# Mutating a minibinder against a GNAT acetyltransferase

The target is a GNAT superfamily N-acetyltransferase from Micrococcales.

Target sequence: MPSATLIGDCATIAASRHAGASQFDYRPVTAQDVDGLAQAYLRAYPPGIAASNLDEARTEMLESFAGEFGTLLAGASLCAYHRDDLVGAILVVERSPWDPKLRCPFVIDLFVDPRWQGNGAGRVLLERSAGACLNEGHAQLALRVGEGTSPSASRIYASVGMVKIDPATL

Starting binder: ITREDFSEEELEELKAELAKILLENAKKISIKKIYKKMLEFAVPFFKSKVPVSTEEIKEEVKDVAREVLLEVFLANEGKL

Predicted structure:
Amino acid sequence: MPSATLIGDCATIAASRHAGASQFDYRPVTAQDVDGLAQAYLRAYPPGIAASNLDEARTEMLESFAGEFGTLLAGASLCAYHRDDLVGAILVVERSPWDPKLRCPFVIDLFVDPRWQGNGAGRVLLERSAGACLNEGHAQLALRVGEGTSPSASRIYASVGMVKIDPATL
Amino acid sequence: ITREDFSEEELEELKAELAKILLENAKKISIKKIYKKMLEFAVPFFKSKVPVSTEEIKEEVKDVAREVLLEVFLANEGKL
């Protein structure tokens, strides 16, 4: 899949509402979630794409919390749980770390543990995050897709109305 | 200490090496890992030219890496 930056209207994304993931508890990420995040992150991507082992995954999550890839939006960065199991997460920053002219919040991570994929959690995480961004006064939400992006993730983005933007405007 | 403490040739050399890292790793690993590899190269590069601490050059290193990401992305029309 070619690399592209997608953008969507927060109100449209949030209004897409998906009923199939009501069995999960969604809440803002905290530092106490790091171990669960690291495990789900490591499992969610092919070996070596995002992280090669648990220590790398944990380090990358800690770097994200510390702002290495932009300042997290605490209200829009969410995890999903089934009881004590971290199902997935979305991490959103105030501005793209890669595209300085892009003036909206940016998703730096969206992943679901493979054991829980196909239950709608990824879509709900995106929808709820967009709702939180909207409530904070942001009209749009963007993200980048590339070689680590699953076909199911691409279908989610299309289903909520996210579209490719012209890279020349970045 | 800023990028202005370096010759135009030194900065172009750095940018060329960072672009190589990006192009060699595109489609193989995540942009976050590529960015980290670029920083791992750029910090020692700056320190080899002037006696500075990592804290003194941290933002300049990040700025140069992001410029390379944007420039290569535009040259490939977002197809990395």

All structures and changes in binding described here are computed predictions, not measurements.

## K to R at position 33, L to Y at position 74

Binder K33 hydrogen-bonds to target G48's backbone, touches A50 and pairs with E56, while binder L74 rests against target P167. What do larger side chains do here?

Result: The variant ranks about level, so the starting design remains the current lead. R33 adds a salt bridge to target E60 but loses the G48 bond, and Y74 only grazes target D99 and P167. Gains and losses may cancel.

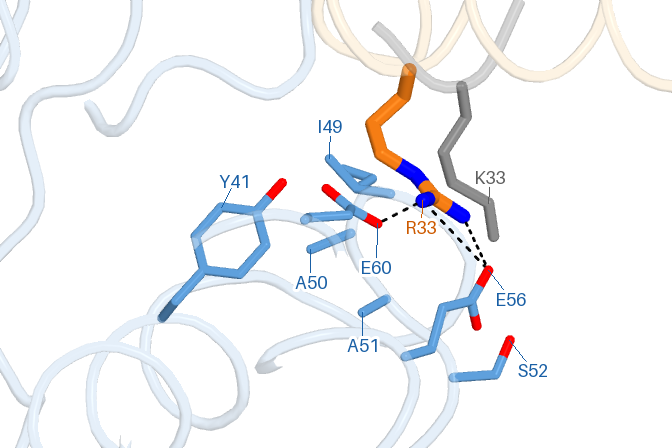
K to R at position 33 beside target E56 and E60, with the old side chain gray, the new one orange and target residues blue. Here and below, any dashes link polar atoms that lie close in one sampled model; the text goes by what most predictions agree on, which may be fewer bonds.

## K to A at position 36, L to P at position 74

Binder K36, in helix 2, pairs with target E63 and touches F69; L74, in helix 3, meets target P167. How do alanine and proline fare?

Result: Predicted binding is weaker, and both mutations are dropped. No reliable complex emerges. Alanine cannot form the salt bridge and proline tends to disrupt helices, so either could be responsible.

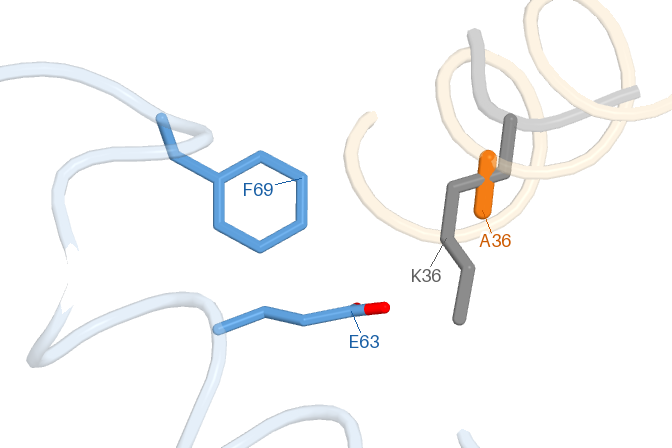
K to A at position 36, with target E63 and F69.

## K to I at position 32

In helix 2, binder K32 lies against target E60 and F69 and pairs with D109. Can a hydrophobic side chain take its place?

Result: This variant ranks lower, with an uncertain placement, and K32 stays. The acidic site probably needs lysine's reach and positive charge.

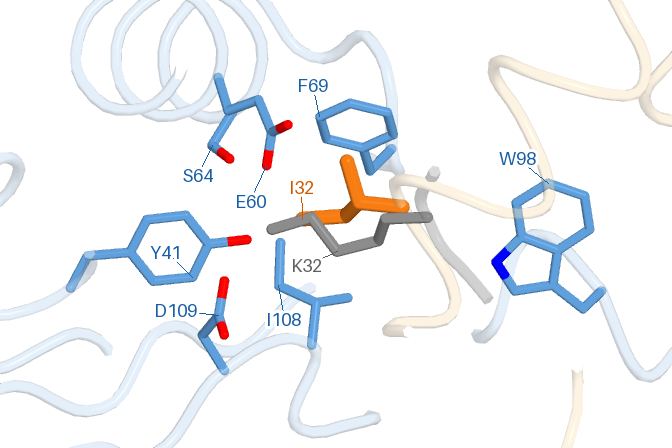
K to I at position 32, with target E60, F69 and D109.

## A to S at position 26, S to K at position 53

Neither binder A26, in helix 1, nor S53, in a loop, consistently touches the target. Do they matter?

Result: Predicted binding is stronger, making this the current lead. The new residues make no lasting contact either. Elsewhere, binder R66 gains a salt bridge to target E68, and L70 replaces L69 against target W98. The effect seems indirect.

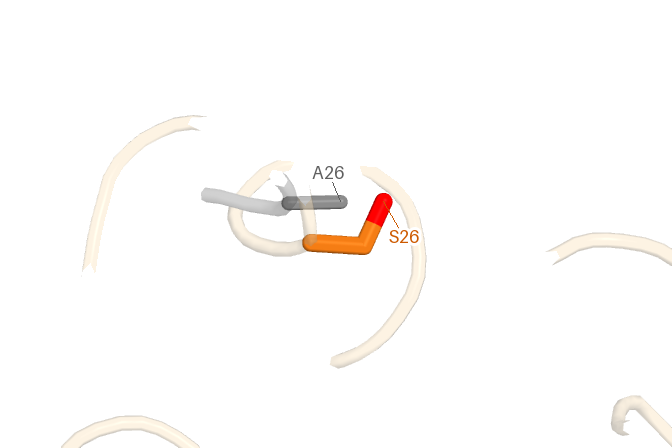
A to S at position 26, with no target residue near enough to draw.

## K to R at position 27, K to L at position 28, R to E at position 66

Binder loop residues K27 and K28 brush target E147, with K28 also near G48 and I49. Binder R66 pairs with target E68. What follows from changing all three?

Result: The variant ranks far lower and is discarded. Its position on the target is unresolved. Repulsion between binder E66 and target E68 is plausible, though the loop mutations may contribute.

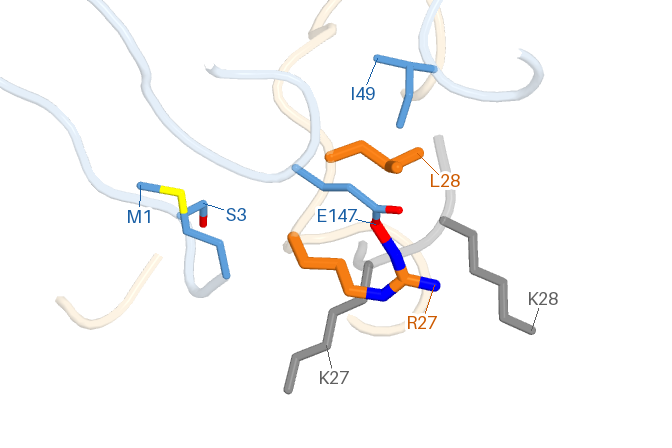
K to R at position 27 and K to L at position 28, with target I49 and E147.

## I to Q at position 31, L to A at position 39

In helix 2, binder I31 nestles against target W98 and R144, and L39 skims target E68. Does the interface tolerate fewer hydrophobic groups?

Result: Predicted binding is much weaker, with no dependable complex, so neither mutation is kept. Polar glutamine may suit the tryptophan poorly, and losing L39 could also unsettle the binder's fold.

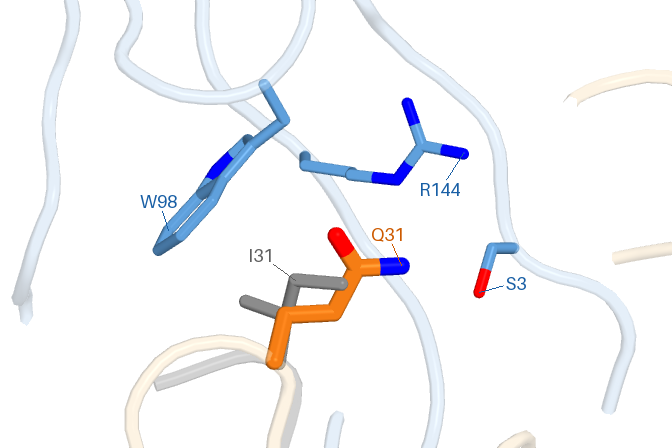
I to Q at position 31, with target W98 and R144.

## K to Q at position 27, K to R at position 36, F to Y at position 73

Binder K27 grazes target E147, K36 contacts target E63 and F69, and F73 leans on target W98. How do these related side chains compare?

Result: They rank lower, and the current lead stands. Q27 meets target E147, R36 bridges target E56, E60 and E63, and Y73 hydrogen-bonds to target R144. However, position 36 leaves target F69, and binder K32, K33 and L70 lose packing, which may outweigh the polar gains.

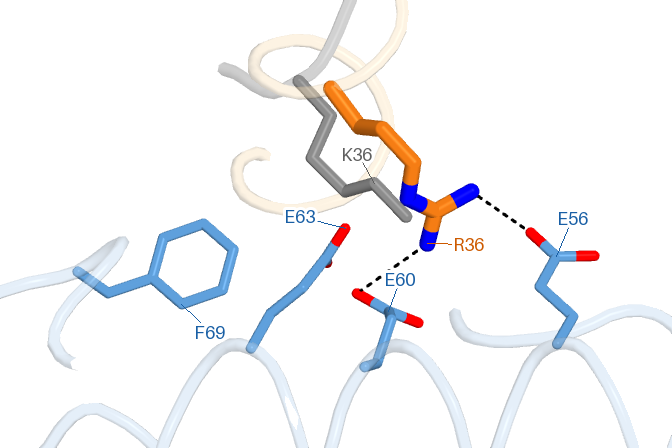
K to R at position 36, with target E56, E60, E63 and F69.

## L to F at position 80

The binder's C-terminal L80 forms a backbone hydrogen bond with target S3. What does an aromatic ring change?

Result: Predicted binding strengthens, and the variant becomes the current lead. F80 lies against target R144 and bonds to it through the backbone, while binder E77 gains a salt bridge to target K101. The broad ring may help seat the tail.

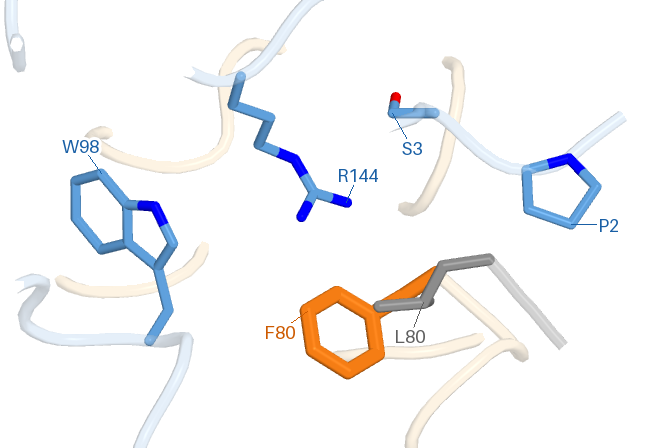
L to F at position 80, with target S3, W98 and R144.

## R to H at position 66, L to A at position 70

Along helix 3, binder R66 pairs with target E68, and L70 touches target P100. What happens with shorter side chains?

Result: Predicted binding is essentially unchanged, and neither mutation is adopted. H66 only brushes target E68, while A70 still reaches target P100. Neither the salt bridge nor leucine's bulk appears essential.

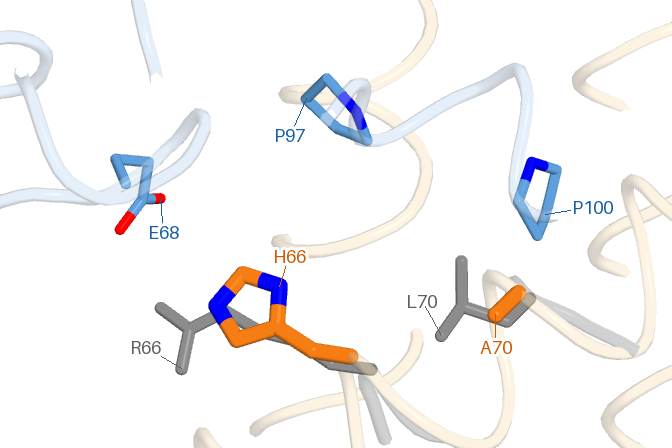
R to H at position 66 and L to A at position 70, with target E68 and P100.

## K to F at position 36, E to D at position 77

Binder K36 pairs with target E63 beside F69. Binder loop residue E77 pairs with target K101 and touches P167. How do a ring and a shorter acid perform?

Result: The variant ranks much lower and is set aside. F36 contacts target E60, E63 and F69 but offers no charge. D77 loses target K101 and approaches the like-charged D99. Both lost salt bridges may contribute.

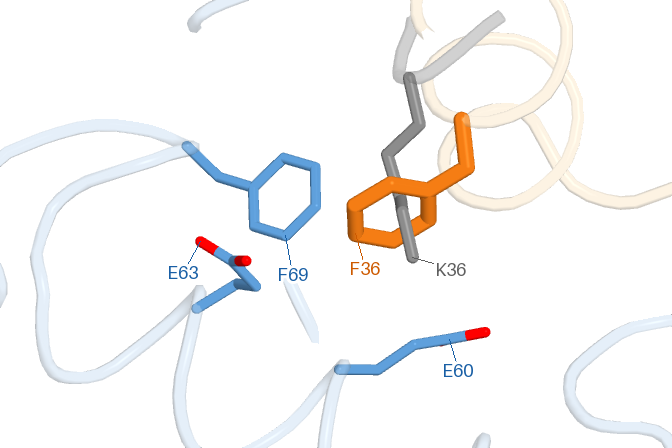
K to F at position 36, with target E60, E63 and F69.

## K to L at position 58, E to A at position 77

Binder K58, in helix 3, makes no regular target contact, whereas E77 engages target K101 and P167. What if both lose their charge?

Result: Predicted binding is far weaker, and the current lead is retained. The complex is too uncertain to interpret. Losing the K101 pairing would fit the previous variant, but L58 cannot be ruled out.

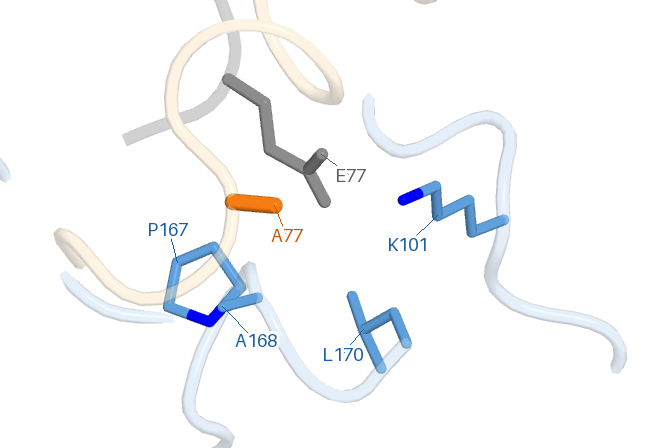
E to A at position 77, laid onto the earlier design's pose, with target K101 and P167.

## K to F at position 58, L to Q at position 70

Binder K58 stays clear of the target, while L70 rests on target P100. What comes of making one hydrophobic and the other polar?

Result: This pair ranks higher and gives the current lead. Q70 hydrogen-bonds to target P97's backbone, F58 stays off the interface, and binder F80 loses its bond to target R144. Glutamine's amide may suit the target's loop, though its contribution cannot be separated from F58's.

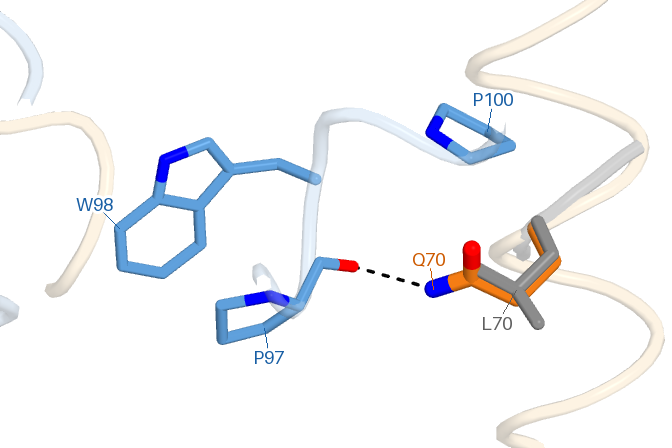
L to Q at position 70, with target P97, W98 and P100.

## I to V at position 29, F to A at position 80

Binder loop residue I29 skims target G48 and I49, and F80 now only grazes target S3, W98 and R144. What does trimming them do?

Result: Predicted binding becomes much weaker, so both mutations are rejected. V29 settles against target I49, but A80 has no lasting contact, and binder Y35, F73 and L74 lose packing around target P97 to K101. The missing ring is a possible cause.

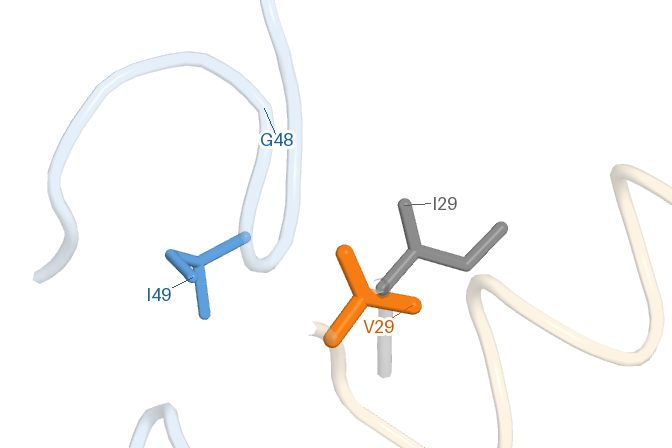
I to V at position 29, with target G48 and I49.

## I to V at position 34, P to A at position 44, I to E at position 57

Binder I34 and P44, in helix 2, and I57, in helix 3, have no consistent target contacts. Does replacing them make a difference?

Result: The variant ranks higher and takes over as the current lead. The new residues also stay off the target, so contacts do not explain the gain. Alanine in place of proline may steady helix 2, but that is untested alone.

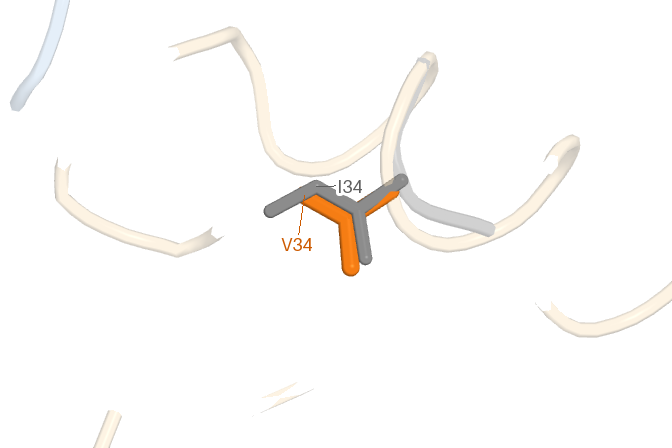
I to V at position 34, with no target residue near enough to draw.

## F to G at position 80

Binder F80 lightly touches target S3, W98 and R144. What happens without its side chain?

Result: Predicted binding is far weaker, and F80 stays. G80 brushes target M1, P2 and S3, while binder F73 loses target P97 and P100, and L39 loses target E68. As the alanine variant hinted, terminal bulk may support packing elsewhere.

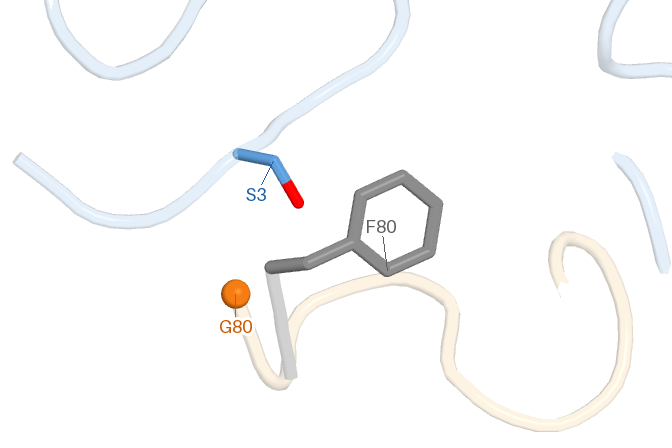
F to G at position 80, with the old binder laid onto the new pose beside target S3.

## The final design and what the target favors

The best design carries S26, V34, A44, K53, E57, F58, Q70 and F80. It ranks far higher than the start, with a confidently predicted interface.

Final binder: ITREDFSEEELEELKAELAKILLENSKKISIKKVYKKMLEFAVAFFKSKVPVKTEEEFEEVKDVAREVLQEVFLANEGKF

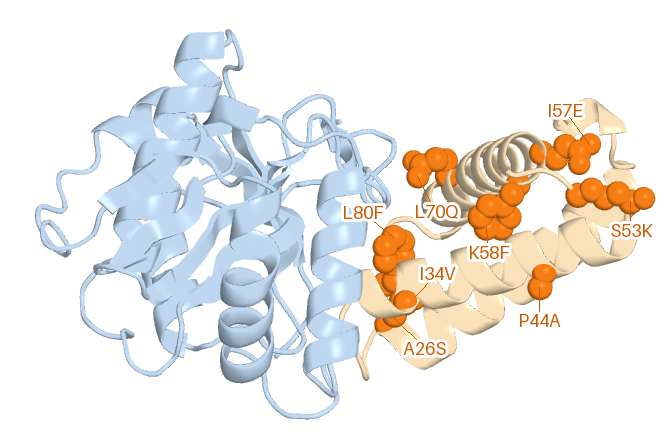
The final complex, with the target pale blue, the binder pale orange and mutated side chains as orange spheres.

The predictions favor positive charges on helix 2: binder K32 for target E60 and D109, K33 for E56, and K36 for E63. Only K32 is tested alone, and arginine appears tolerable at 33. Binder K62 and R66 face target E68, while S30 bonds to target I49's backbone.

Hydrophobic binder residues I31, Y35 and F73 cover target W98, with Y35 also meeting F69. Along that target loop, the favored design offers an amide at 70 for P97's backbone and glutamate at 77 for K101. A bulky residue at 80 is preferred despite its slight contact.

The predictions discourage isoleucine at 32 and glycine at 80. Less certainly, because these mutations come in combinations, they argue against a polar residue at 31, an uncharged one at 36, an acid at 66, proline at 74 and shortening E77.